Engineer: The target is a bacterial FeoA-like domain-containing protein, associated with ferrous iron transport: MDLLMAPTGKIMRIIKIKLDGEQKKQLANMGFVENANITVLTENTGNIIVNVKDSRVGIGKDIAQRIIVVPE

The starting binder is a nanobody: EVQLVESGGGVVQPGGSLRLSCAASGFTFSTATMYWYRQAAGIERELIAAINSEGSTSYVDSVKGRFTISRDNSENTMYLQMNSLRAEDTGLYYCARPPVIDGVTYLDGNLIWGQGTLVTVSS

This is the structural model for those sequences.
């Protein structure tokens, strides 16, 4: 499932990132990499807020749709 | 007020080295993710290096092995050591950071930019 569809509060594992270039590198620098754990905390109008690598990170919903996860 | 001020640009021959600095103020530097971007004439700014609050780094392929990003949290300063410079490295170099609101780093937000420092690699 994509990250936008993930239930809040559930620890998920990233299995694929469907992004290239600058966006992928910015995500990777913040810990969004294959096999990393990620938890959706909440959402606002245009973003979801996630916990990854002990950091709270806001990403656009369009970006979230490109991150493929499974339950840990 | 958040401010990022780049320095250290100049004219250098191919194969030469420069060290850029980005002095930061108006925010907690030690917890911030920081970026270096560059812009050649007529081209969009491109991300070339990133460093997170824990010191982990990433680079685009064109600069790997030649450029080193680093940070000194006691001086609120980020650096870019540029070695083996080439003509294609000529351009404006900017430091930048993502916005942080209530402890959340927004990767899709408008970056906060410095003014830029000019690097010219010319024989």
């Amino acid at each position: 499932m994509d990250l936008l569809m993930a239930p809040t509060g559930k620890i998920m594992r990233i299995i694929k990132i469907k992004l290239d270039g600058e966006q992928k590198k910015q995500l990777a620098n913040m810990g969004f990499v294959e096999n990393a754990n990620i938890t959706v905390l909440t959402e606002n109008t245009g973003n979801i807020i996630v916990n990854v690598k002990d950091s709270r990170v806001g990403i656009g919903k369009d970006i979230a749709q490109r991150i493929i996860v499974v339950p840990e | 007020e958040v401010q990022l001020v780049e320095s250290g640009g100049g004219v250098v021959q191919p194969g030469g080295s420069l060290r850029l600095s980005c002095a930061a103020s108006g925010f907690t530097f030690s917890t911030a993710t920081m970026y270096w971007y560059r812009q050649a004439a007529g081209i969009e700014r491109e991300l070339i290096a990133a460093i997170n609050s824990e010191g982990s780094t990433s680079y685009v392929d064109s600069v790997k092995g030649r450029f080193t990003i680093s940070r000194d949290n006691s001086e609120n300063t980020m650096y870019l050591q540029m070695n083996s410079l080439r003509a294609e490295d000529t351009g404006l170099y900017y430091c930048a950071r993502p916005p942080v609101i209530d402890g959340v780093t927004y990767l899709d937000g408008n970056l906060i930019w410095g003014q830029g420092t000019l690097v010219t690699v010319s024989s």

How does it sit?

Analyst: The structures and outcomes here are all computed from predicted interfaces, not measured. Numbering runs sequentially along each chain, without an antibody scheme.

The binder's CDR3 lies along a target strand, with T105 and L107 making backbone hydrogen bonds to it at R56 and G58. Binder V104 and L107 add hydrophobic contacts, while D108 bonds to target N47. CDR1, CDR2 and the framework cover the target's helical face from E22 to M30. There, binder Y37 bonds to target E22 and Q26, and binder N52 to the backbone of target N29. Binder E54 forms a salt bridge with target K53.

Engineer: What does V104→W in CDR3 do?

Analyst: It is predicted to be severely damaging. Valine rests against target I49, R56 and V57, whereas tryptophan leaves the binder without a reliable placement. The large indole probably cannot fit where a compact, branched side chain does.

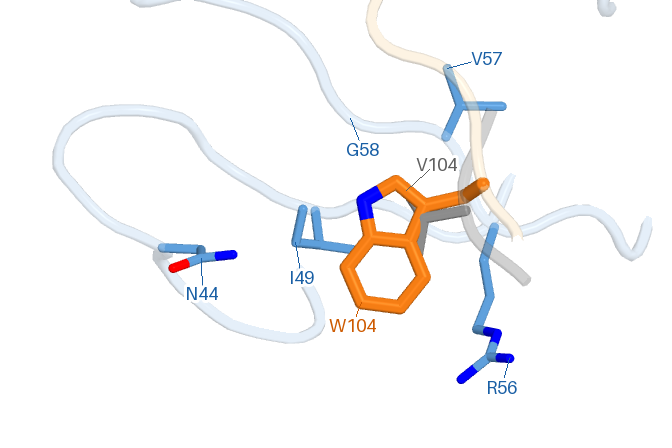
V104→W near target I49, R56 and V57, with the old side chain gray, the new one orange and target residues blue. Dashes in these pictures mark polar contacts in a single prediction; a bond that most other predictions lack is treated as absent in the text.

Engineer: And S56→L in CDR2?

Analyst: The swap is predicted to be neutral, so serine stays. Leucine keeps the backbone bond to target N29 and also leans against that residue. Binder Y59 gains a bond to target K25 while binder T105 loses touch with target M30, with no net benefit.

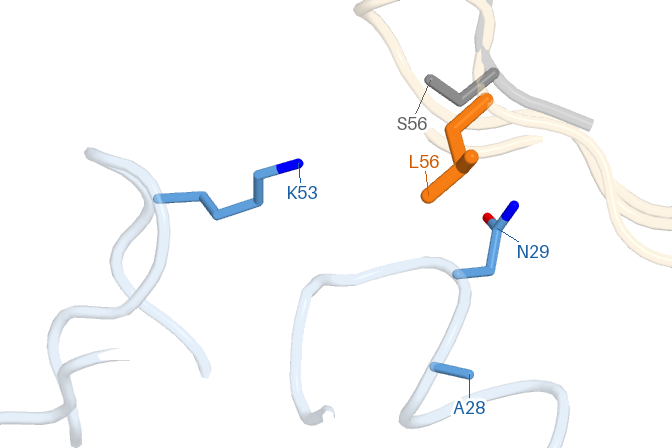
S56→L beside target A28, N29 and K53.

Engineer: How does L107→R in CDR3 fare?

Analyst: Computed binding goes down sharply. Leucine nestles between the target's helix and strand, among L27, M30, V57 and I59. With arginine, no dependable complex emerges, probably because burying a charge in this hydrophobic patch is costly.

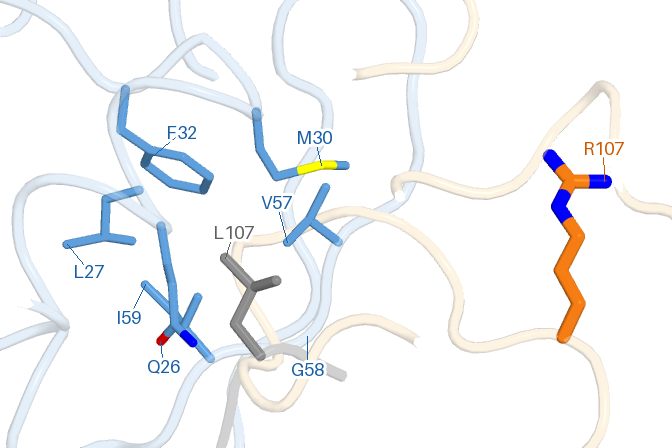
L107→R laid onto the earlier design's pose, among target L27, M30, V57 and I59.

Engineer: What about I51→T in CDR2?

Analyst: It scores above the starting design and becomes the baseline. Isoleucine only grazes target N29, while threonine bonds to it through its own backbone. Binder S56 loses its bond to that residue, and binder Y106 its contact with target I49. Since the new bond uses the backbone, a small loop adjustment may be responsible.

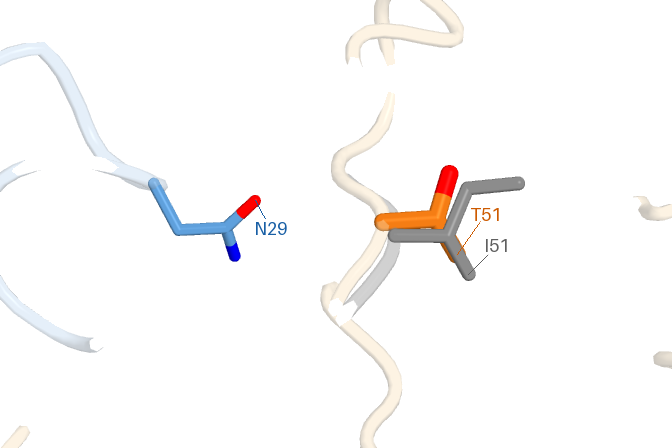
I51→T beside target N29.

Engineer: What happens with T105→I in CDR3?

Analyst: This is predicted to be beneficial and is carried forward. The backbone bonds to target R56 and G58 persist, while contact with target M30 disappears, so the contacts don't explain the gain. Isoleucine is beta-branched like threonine and may suit the extended backbone.

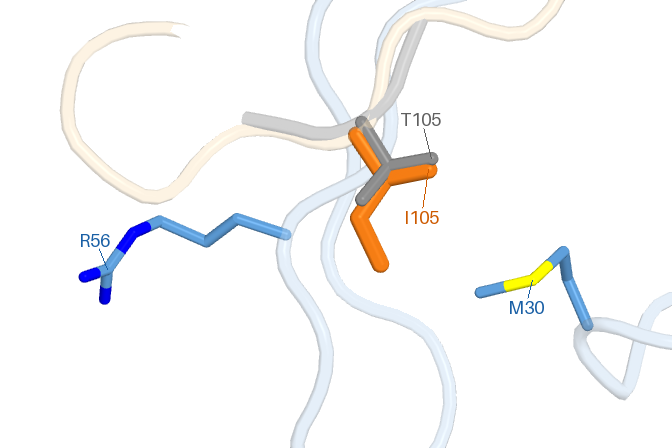
T105→I near target M30 and R56.

Engineer: And I105→Y at the same position?

Analyst: It falls far below the baseline in silico. Isoleucine pairs its backbone with the target strand, but the tyrosine variant cannot be placed with confidence. Threonine and isoleucine both support the pairing, suggesting that beta-branching suits this site better than a bulky ring.

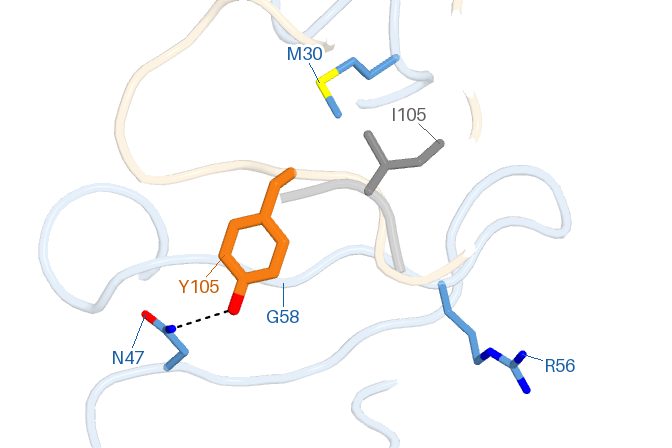
I105→Y with target M30, N47, R56 and G58.

Engineer: What comes of T51→I + E54→G + S58→N, all in CDR2?

Analyst: Together they are predicted to be highly deleterious. In the baseline, binder T51 bonds to target N29, binder S58 brushes it, and binder E54 pairs with target K53. The variant has no convincing docked arrangement. Losing the salt bridge and adding a flexible glycine could matter, but this round cannot separate the swaps.

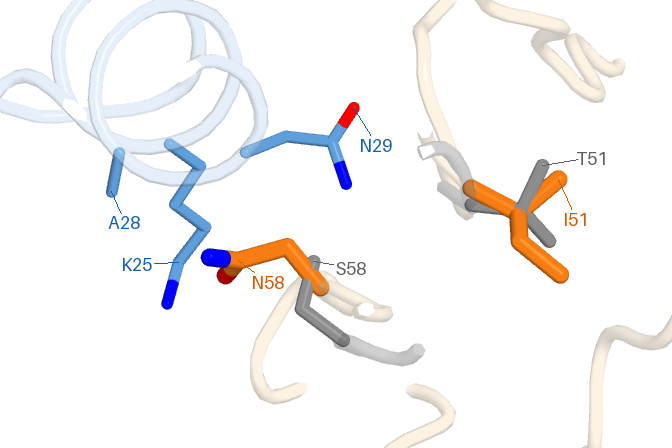
S58→N + T51→I near target K25, A28 and N29.

Engineer: How about T33→P + T51→I + S58→D, spanning CDR1 and CDR2?

Analyst: Computed binding goes up, and all three enter the baseline. Proline keeps threonine's contact with target M30. Restoring isoleucine gives up position 51's bond to target N29, but aspartate rests against N29 and hydrogen-bonds to it, where serine hardly reached. Binder N52 and S56 also gain backbone bonds to it, while binder L107 loses contact with target I59.

A carboxylate is a good acceptor for asparagine's amide, so the richer network is a plausible cause, though no single swap can take the credit.

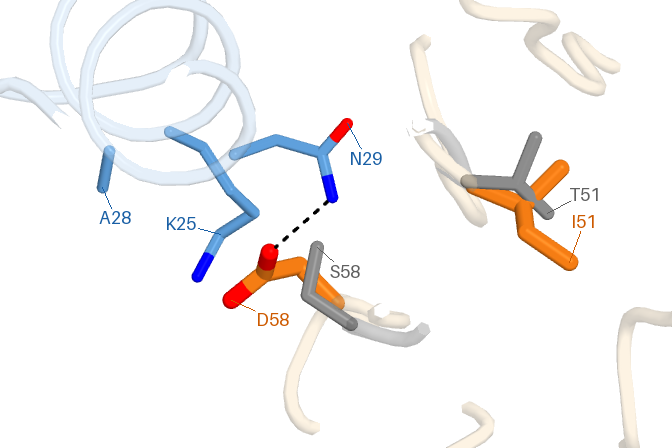
S58→D + T51→I near target K25, A28 and N29.

Engineer: What does Y35→F + Y59→M + L107→Q do, with a swap in each CDR?

Analyst: The combination underperforms badly in silico. Beforehand, binder Y35 lies against target Q26, binder Y59's backbone bonds to target K25, and binder L107 occupies the hydrophobic patch. Afterwards, the binder's position is uncertain. Polar glutamine in that patch is a reasonable suspect given the arginine result, but the other swaps may contribute.

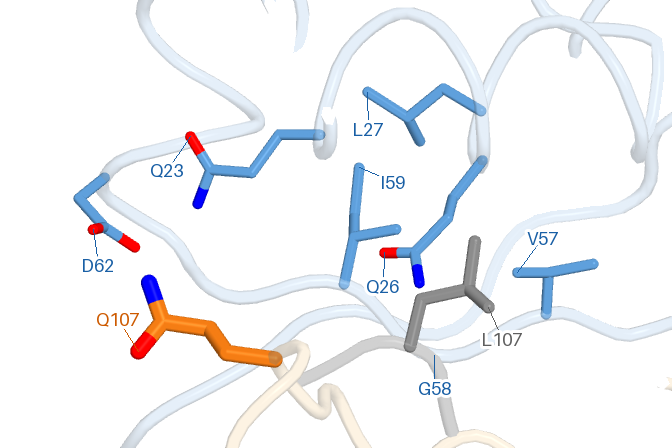
L107→Q laid onto the earlier design's pose, near target L27, V57, G58 and I59.

Engineer: And T57→S in CDR2?

Analyst: It is predicted to be tolerated, without any gain, so threonine remains. Both residues merely skim target N29, and the methyl group that distinguishes them seems to matter little.

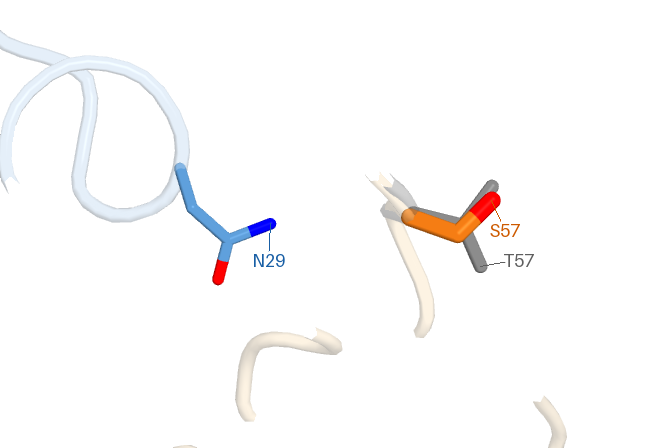
T57→S beside target N29.

Engineer: What about Y35→Q in CDR1?

Analyst: Predicted binding drops steeply. Tyrosine lies against target Q26, and with glutamine no trustworthy pose is found. Glutamine can still hydrogen-bond, but it lacks the broad, rigid ring that probably supports this side of the helix.

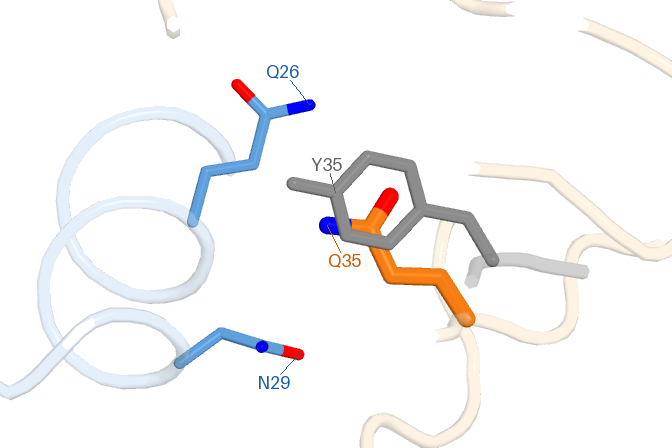
Y35→Q near target Q26 and N29.

Engineer: How does N52→V in CDR2 turn out?

Analyst: It scores far below the baseline. Asparagine bonds to the backbone of target N29 and also engages that residue through its own backbone. Valine still touches it but makes neither bond. Binder S56 and D58 lose their bonds to it too, and binder L107 regaining target I59 does not compensate. The amide at 52 appears to organize the surrounding polar network.

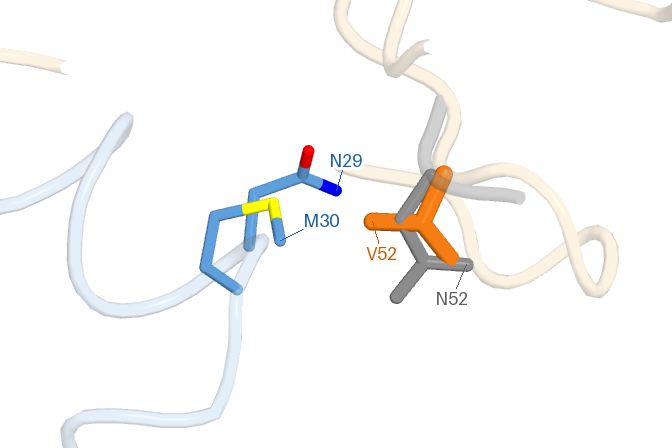
N52→V beside target N29 and M30.

Engineer: What does G103→Q in CDR3 change?

Analyst: Computed binding holds about level, and glycine is kept. Either residue has only glancing contact with target R56. Binder D102 loses its backbone bond to that arginine, apparently at little cost.

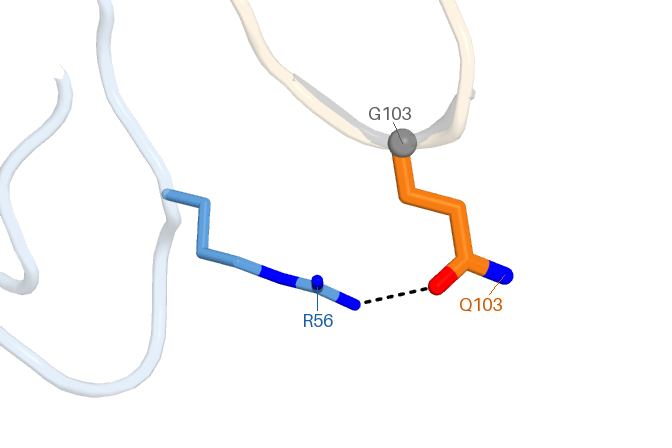
G103→Q beside target R56.

Engineer: And P33→N + D58→N + D108→N, across the three CDRs?

Analyst: This round is predicted to be very damaging. Binder position 33 still touches target M30, but 58 trades its bond with target N29 for contact with target K25, and binder S56 loses its bond too. Binder D108 bonds to target N47 and lies against target I59 and G60, whereas asparagine finds no lasting partner.

New packing by binder residues 105 to 107 does not offset this. Removing two carboxylates may disrupt both polar sites, though the individual effects are unresolved.

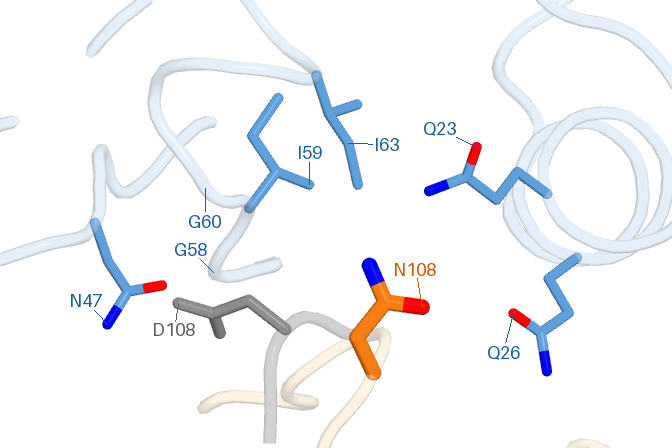
D108→N near target N47, G58, I59 and G60.

Engineer: What happens with I51→N in CDR2?

Analyst: It underperforms the baseline in silico. Asparagine, like isoleucine, scarcely reaches target N29, and farther away binder L107 loses contact with target M30. The local contacts offer little explanation, but polarity alone seems not to account for threonine's earlier gain.

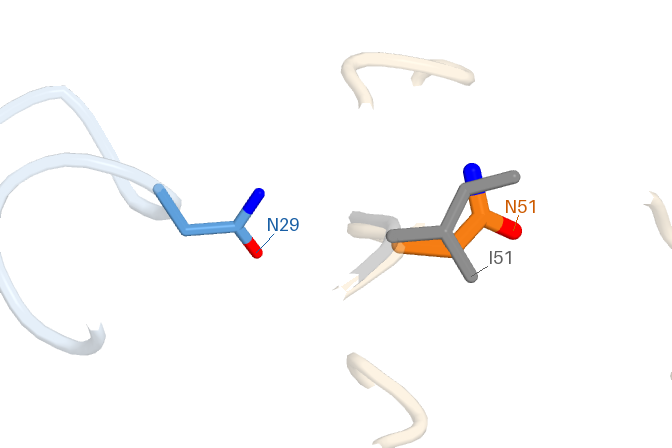
I51→N beside target N29.

Engineer: How about D58→F in the same loop?

Analyst: The swap is predicted to be strongly deleterious. Aspartate bonds to target N29, while phenylalanine settles against target K25 instead. Binder N52 loses the bond from its backbone to target N29, although binder L107 recovers target I59. The ring probably cannot replace aspartate as an acceptor in the network.

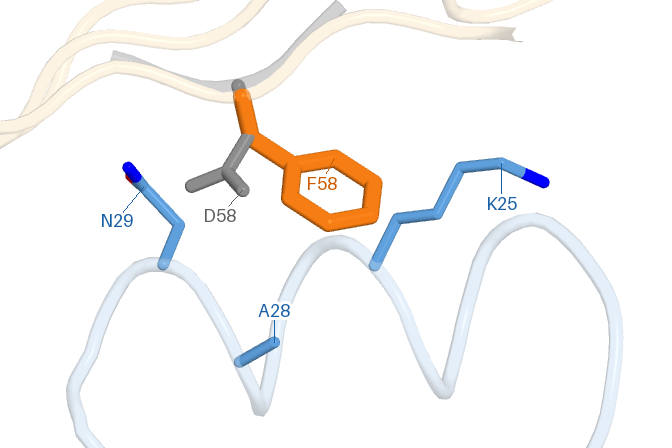
D58→F near target K25, A28 and N29.

Engineer: Which design comes out best overall?

Analyst: The one carrying T33→P + S58→D + T105→I, with position 51 back at its original isoleucine. It far outperforms the start in silico, and its interface is predicted with confidence.

Its sequence is: EVQLVESGGGVVQPGGSLRLSCAASGFTFSTAPMYWYRQAAGIERELIAAINSEGSTDYVDSVKGRFTISRDNSENTMYLQMNSLRAEDTGLYYCARPPVIDGVIYLDGNLIWGQGTLVTVSS

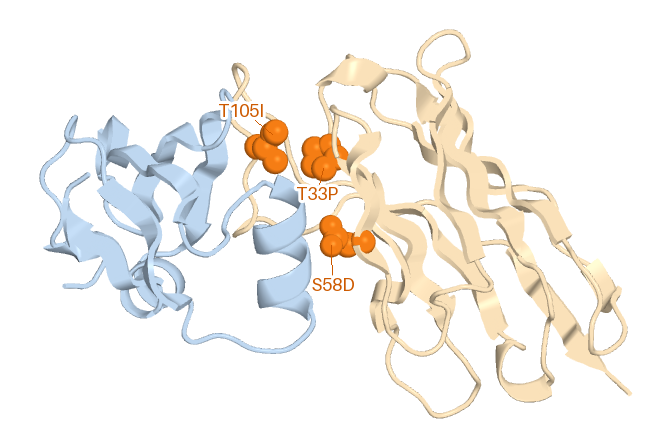
The whole final complex, with the target pale blue, the binder pale orange and the side chains that differ from the start as orange spheres.

Engineer: What does this target want from a binder?

Analyst: Along the target strand, the predictions favor a CDR3 that pairs backbone to backbone, with compact valine at 104 and beta-branched isoleucine at 105. They favor leucine at binder 107 for the hydrophobic patch around target L27, M30 and V57.

On the helix, they favor tyrosine at binder 35 against target Q26, and hydrogen bonds around target N29 from binder N52, D58 and the backbone of 56. Binder Y37, E54 and D108 supply further polar contacts, and P33 touches target M30, though none is tested alone. Binder positions 56, 57 and 103 accept the swaps tried without improving.

The predictions argue against large aromatics at binder 58, 104 or 105, a charge at 107, glutamine at 35 and asparagine at 51. They also disfavor trading the hydrogen-bonding side chains at 52 and 58 for hydrophobic ones.